The target is a NusG-like N-terminal domain-containing protein from Bacteroidota.

Target sequence: MNHKWFALYTKSRTEKKVYTELVEKGITTYLPLEKKLKQWSDRKKWVEEPFIRSYIFVNIDVSNMDQALNTPGVVKVVRFEGKPAPVQEKQIDIIKSILNSKEEYEVCSETFAPGEKVRVEEGLLKGLEGELVYHLNKYKVLVRIESINQNILIRINPSNLKKV

Starting minibinder sequence: QLSEAELVKSFAKQFNGTMDYIKENQGLSDEDKIMLKFLIANLKNLLEQSKDPKTRAKYEKYLKQAREALAQ

Folding the sequences together gives this model.
């Protein structure tokens, strides 16, 4: 059996439900969640929200893809040239590392020209490679997740970067 | 991917935003100097890869601007 990561596109606001159903089917599933402090009436509450909206990752053999696709809320699997497009394991690991870091980050689908290729030399993201860009009044490291046409922008002090 | 013309437009938006931000800081911070050095390096790489004379002229203009900002 040849298990690979794939990205599934889900209906908006169904990511957690899709996660639960995929796991109940015995499908290895990763839904990146970020913790946010939300105002709730007269108090604040920590909630977990999808880091990348409408996307969820499954680790399966392609022969089992129909089981994932038949899950309510799943719209499609991301494809390249008509075939399900694998997501590199290291991209999954990068997402996990970013979410476990204390760095300020955001997700967007904005198109960026190539920035200078850099590597993070210090901190919890040491070894992370990306492109140095300027975005929304801040210097940021751009990490592209091309399979889902999404970018992660991470606010890192440029003094902690080395040219690659 | 993006055409060379589209790349220049996208780069110009980021470059001009950066230069405006640096101008607004009322001085050149250490972070601004580091960013300018990275912009200069990126522009040199873009010049080496670009073959269109009009695109090259635009990158050379940006390179001059970044060097002048760093020299202040």
């Amino acid at each position: 059996m040849n298990h690979k990561w794939f990205a599934l596109y889900t209906k908006s606001r169904t990511e957690k439900k899709v996660y639960t159903e995929l796991v109940e089917k015995g499908i290895t599933t990763y839904l990146p969640l970020e913790k946010k402090l939300k105002q709730w009436s007269d108090r604040k509450k920590w909630v977990e929200e999808p880091f990348i909206r409408s996307y969820i990752f499954v680790n399966i053999d392609v022969s089992n893809m129909d089981q994932a696709l038949n899950t309510p809320g799943v719209v499609k699997v991301v494809r390249f040239e008509g075939k399900p497009a694998p997501v590199q394991e290291k991209q999954i690991d990068i997402i996990k590392s970013i979410l476990n870091s204390k760095e300020e980050y955001e997700v967007c689908s904005e198109t960026f020209a190539p920035g200078e290729k850099v590597r993070v030399e210090e901190g919890l993201l040491k070894g992370l490679e990306g492109e140095l860009v300027y975005h929304l009044n801040k210097y940021k490291v751009l990490v592209r997740i091309e399979s889902i046409n999404q970018n992660i922008l991470i606010r890192i002090n440029p003094s902690n970067l080395k040219k690659v | 991917q993006l055409s060379e013309a589209e790349l220049v437009k996208s780069f110009a938006k980021q470059f001009n935003g950066t230069m405006d931000y640096i101008k607004e800081n009322q001085g050149l911070s250490d972070e601004d100097k580091i960013m300018l050095k990275f912009l200069i390096a990126n522009l040199k790489n873009l010049l080496e890869q670009s073959k269109d004379p009009k695109t090259r002229a635009k990158y050379e203009k940006y390179l001059k601007q970044a060097r002048e900002a760093l020299a202040q």

All structures and binding effects described here were predicted by computation, not measured in a lab.

The first step put A41H into helix 2 of the binder. Ala41 had no contacts to speak of, since the starting design could not be placed reliably on the target. Judged against the parent (the best design so far, here the starting one), A41H conferred essentially no change in predicted binding. Placement stayed uncertain, and the mutation was not kept.

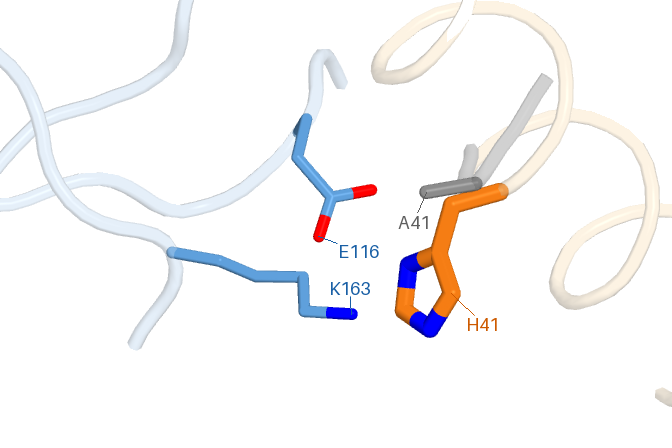
A41H near target Glu116 and Lys163, with the old side chain in gray, the new one in orange and target residues in blue. Throughout, dashed lines are the polar contacts of just the one model drawn; the text goes by what most predictions agree on, which may be fewer bonds.

Step two paired Q14E in helix 1 with I34V in helix 2, where neither original residue had a known partner. The variant's affinity was estimated to be lower than the parent's. With no dependable binding mode, the loss could not be traced to either mutation.

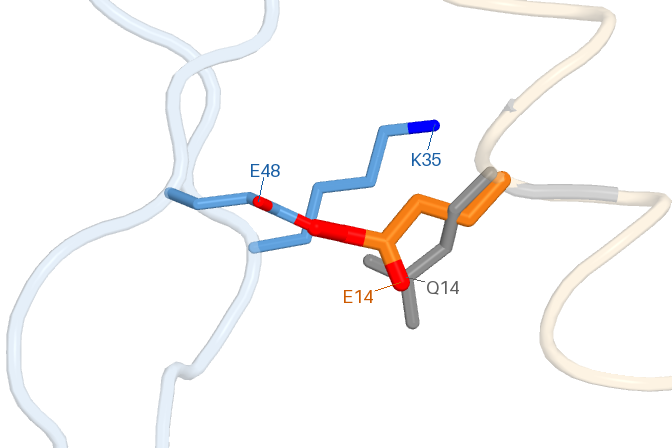
Q14E with target Lys35 and Glu48, the old binder laid onto the new pose.

Step three changed Leu7 and Tyr21 in helix 1, both without defined contacts. Upon L7D and Y21L, the complex was predicted to form less readily. The docking remained unresolved and offered no explanation.

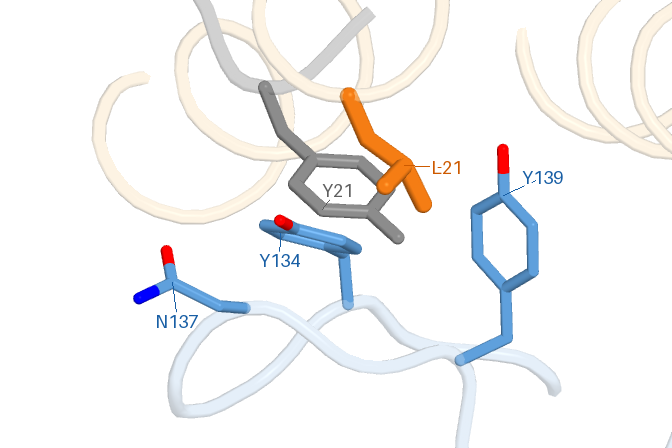
Y21L beside target Tyr134, Asn137 and Tyr139.

Next came N42Y in helix 2 and P53E in helix 3, again at positions with no established partners. The variant's predicted affinity probably sank below the parent's. Neither new side chain could be located against the target with any certainty.

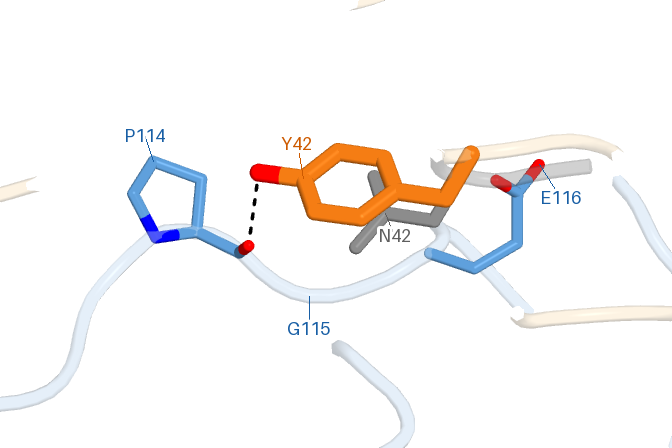
N42Y beside target Pro114, Gly115 and Glu116.

Step five combined Y21F in helix 1 with E31M in helix 2, and what Tyr21 and Glu31 touched was likewise unknown. Compared with the parent, the pair conferred diminished binding in the model. No trustworthy arrangement emerged to show why.

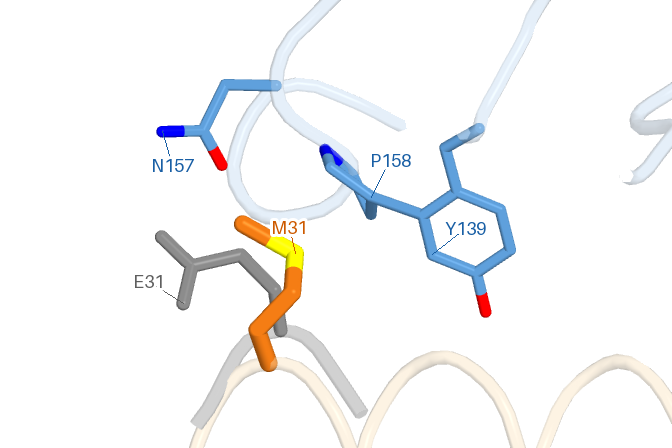
E31M beside target Tyr139, Asn157 and Pro158.

Step six revisited the binder's Gln14 and Glu31, still without assigned contacts, through Q14T and E31A. This variant's affinity was estimated to be below the parent's. Its position on the target was also unclear, and the starting design remained the parent.

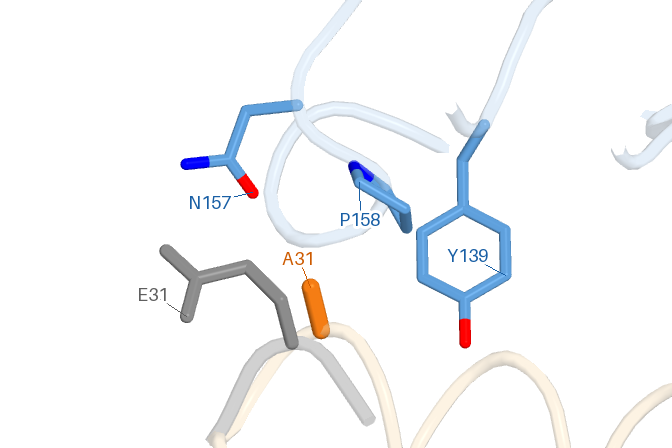
E31A with target Tyr139, Asn157 and Pro158.

Step seven made the single mutation T18M in helix 1, where Thr18 had no known partner. Upon T18M, the complex was predicted to form more readily. The binder now took up a well-defined position, with Met18 resting against target Tyr134 and Tyr139. A long, flexible, nonpolar side chain probably suited those aromatic rings better than a short polar one, and methionine is also more comfortable in a helix than threonine. This variant became the parent.

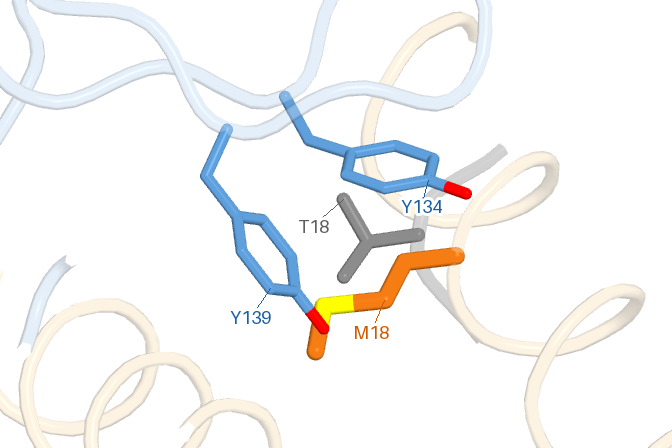
T18M beside target Tyr134 and Tyr139.

Step eight tried N42H in helix 2. In the parent, Asn42 hydrogen-bonded to the backbone of target Pro114, lay against Gly115 and Glu116, and made a backbone hydrogen bond to Glu116. The variant's computed affinity probably fell far below the parent's. The defined binding mode disappeared, suggesting that a bulkier imidazole ring could not reproduce the amide's fit at this target loop.

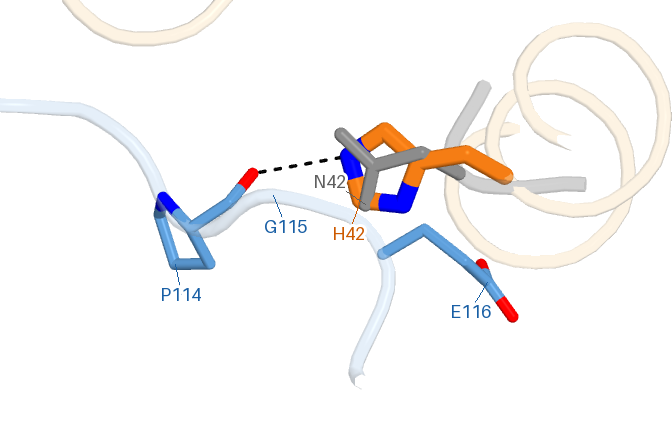
N42H beside target Pro114, Gly115 and Glu116.

Step nine was Q14R in helix 1. Gln14 sat against target Val133 and Tyr134 and hydrogen-bonded to the Tyr134 backbone. Judged against the parent, Q14R conferred greatly diminished predicted binding. The variant could no longer be docked reliably, perhaps because it gave up the bond to the target strand with nothing to compensate.

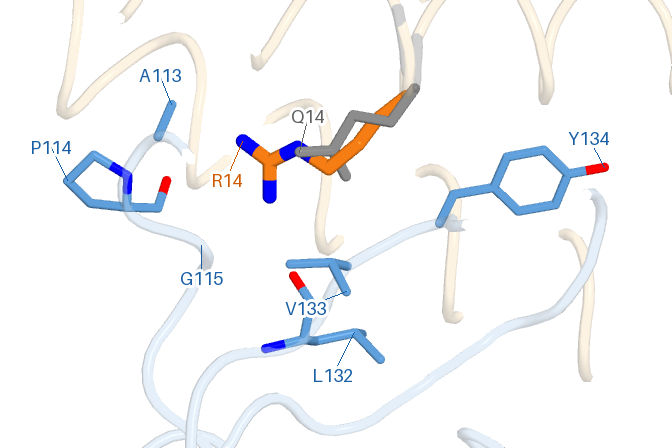
Q14R laid onto the earlier design's pose, with target Ala113 to Gly115 and Leu132 to Tyr134.

Step ten combined S10L and Q14R, about a turn apart on helix 1. Ser10 touched target Ala113 and hydrogen-bonded to its backbone, while Gln14 held the strand at Val133 and Tyr134. The variant's affinity was estimated to be far higher than the parent's, and both mutations were carried forward.

Leu10 nestled against target Thr111 and Ala113, and Arg14 switched partners, forming a salt bridge with Glu110 and leaning on Phe112. Elsewhere, binder Glu31 gained contact with target Tyr139, while binder Leu2 and Leu7 lost their packing against Thr111 and Ala113, respectively. Since Q14R alone had done badly on the same parent, leucine made the difference. Its nonpolar grip on the loop may have positioned arginine to reach Glu110. S10L was never tried alone, so arginine's own contribution stayed unknown.

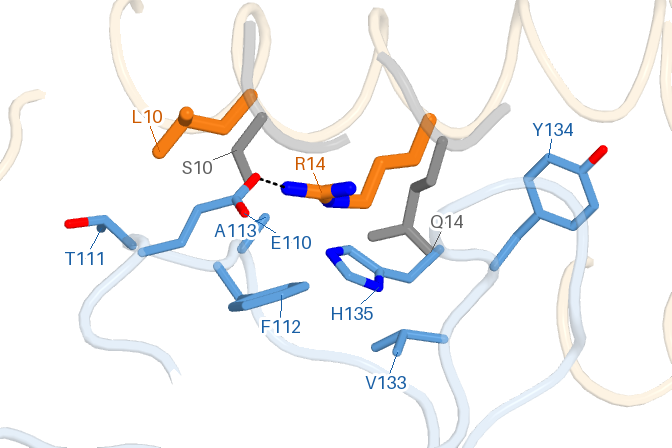
S10L and Q14R with target Glu110 to Ala113 and Val133 to His135.

Step eleven introduced N42L, where Asn42 still made its hydrogen bonds along target Pro114 to Glu116. With this mutation, the modelled complex formed far less readily. No settled binding mode remained. Leucine is close to asparagine in size but its side chain cannot hydrogen-bond, so filling the space was apparently not enough.

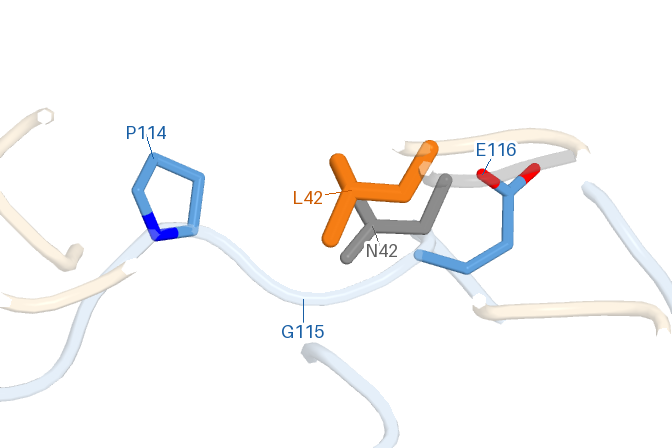
N42L laid onto the earlier design's pose, with target Pro114, Gly115 and Glu116.

Step twelve put N42H into the current parent, replacing the same asparagine contacts. The variant's predicted affinity probably sank far below the parent's. Its placement became uncertain, which suggested that the new helix 1 contacts could not make up for losing Asn42.

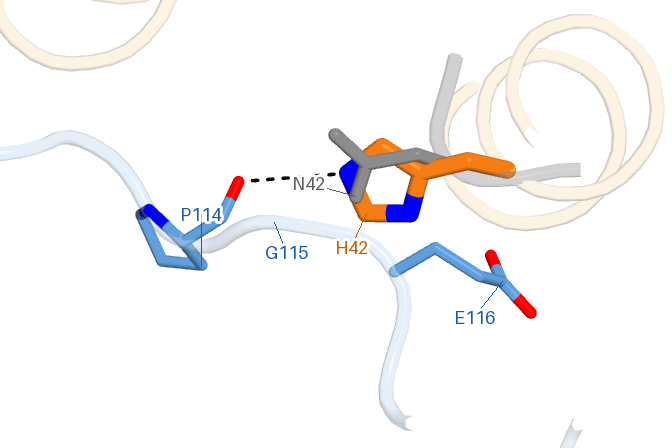
N42H with target Pro114, Gly115 and Glu116.

Step thirteen was L7T in helix 1, where Leu7 only grazed target Ala113 and Pro114. Relative to the parent, L7T conferred improved predicted binding, and it was kept. Thr7 brushed the same residues just as lightly, while binder Leu2 regained its contact with target Thr111. The smaller side chain may have let the binder's N-terminal end settle closer, but the contacts at position 7 did not themselves explain the gain.

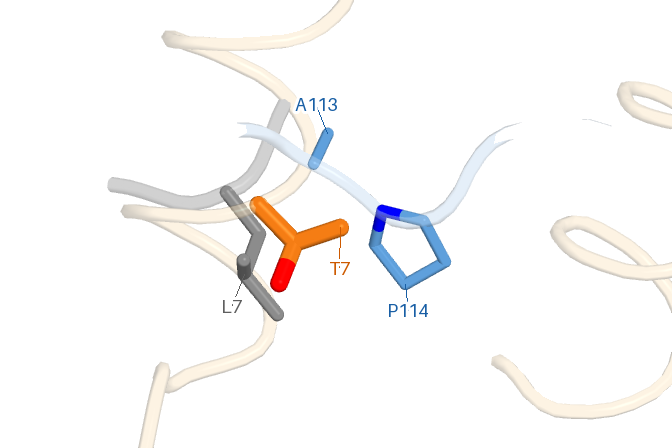
L7T beside target Ala113 and Pro114.

Step fourteen made F38L and L46T in helix 2. Phe38 was tucked against target Val118, Leu132, Leu161, Lys162 and Lys163, whereas Leu46 hardly reached Pro114. The variant's affinity was estimated to be far lower than the parent's. It had no reliable position on the target. Leucine may have underfilled the largely hydrophobic patch that the ring had covered, although L46T could also have weakened the helix, and the two were not separated.

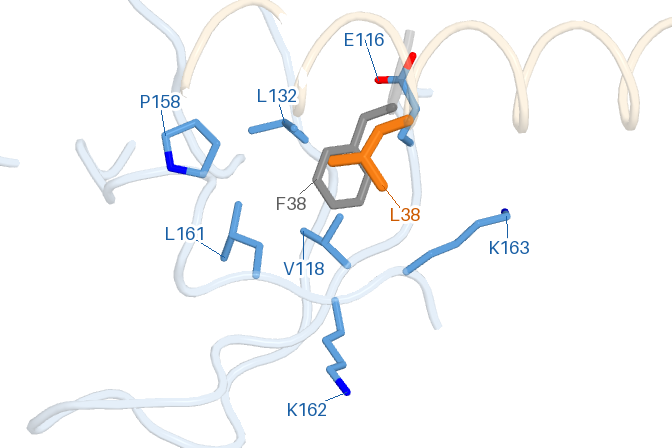
F38L among target residues including Val118, Leu132, Leu161, Lys162 and Lys163.

Step fifteen applied L10S to the leucine lying against target Thr111 and Ala113. Upon this reversion, the complex was predicted to form much less readily. Ser10 found no lasting contact, and binder Phe38 lost touch with target Lys162. This agreed with steps nine and ten: with arginine at 14, the binder seemed to need leucine's nonpolar bulk at 10.

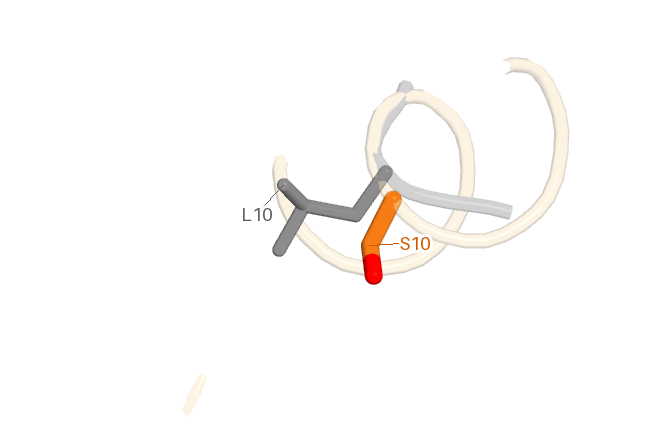
L10S, with the old binder laid onto the new pose and no target residue near enough to draw.

Step sixteen tested N42H in the parent carrying Thr7, where Asn42 still bonded to target Pro114 and Glu116 and touched Gly115. The variant's computed affinity probably dropped far below the parent's. Once again the binding mode was lost, so histidine's poor fit looked like a local problem that changes in helix 1 did not relieve.

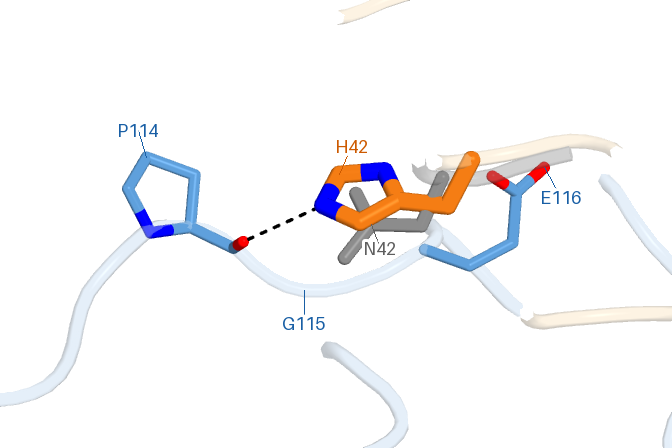
N42H next to target Pro114, Gly115 and Glu116.

The best design overall came from step thirteen and carried L7T, S10L, Q14R and T18M. It was predicted to bind far better than the starting design, with a confidently modelled interface.

Final sequence: QLSEAETVKLFAKRFNGMMDYIKENQGLSDEDKIMLKFLIANLKNLLEQSKDPKTRAKYEKYLKQAREALAQ

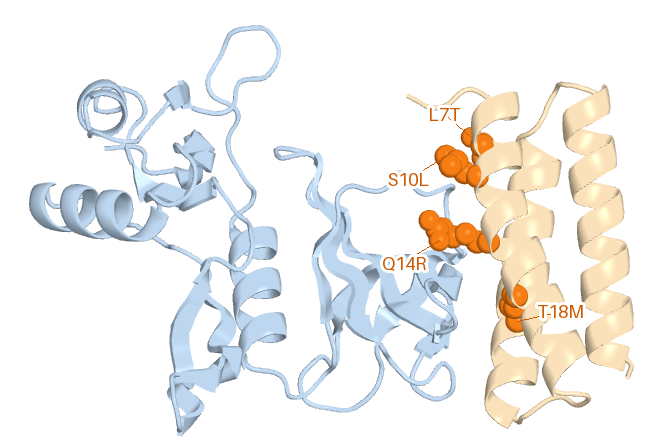
The whole final complex, with the target in pale blue, the binder in pale orange and the side chains changed from the start as orange spheres.

For this target, the predictions favored a binder that engaged through two helices. On helix 1, they favored leucine at 10 against target Thr111 and Ala113, and a flexible, nonpolar methionine at 18 against Tyr134 and Tyr139. Arginine at 14 paired with target Glu110, but was favorable only in the company of Leu10. At the rim, threonine was preferred to leucine at 7.

On helix 2, the clearest preference was for asparagine at 42, a small amide able to bond to the target backbone at Pro114. A large aromatic at 38, over target Val118, Leu132 and Leu161, also looked important, though that rested on a double mutation. The remaining contacts were never probed individually: binder Leu2 on target Thr111, Tyr21 on Tyr134, Glu31 and Ile34 around Pro158, Met35 across Leu132 to Tyr134 and Tyr139, and hydrogen bonds from Asp32 to Tyr139 and from Asn45 to Glu116. The predictions argued against histidine or leucine at binder position 42, against shrinking Phe38 and Leu46 together, and against pairing Arg14 with serine at 10.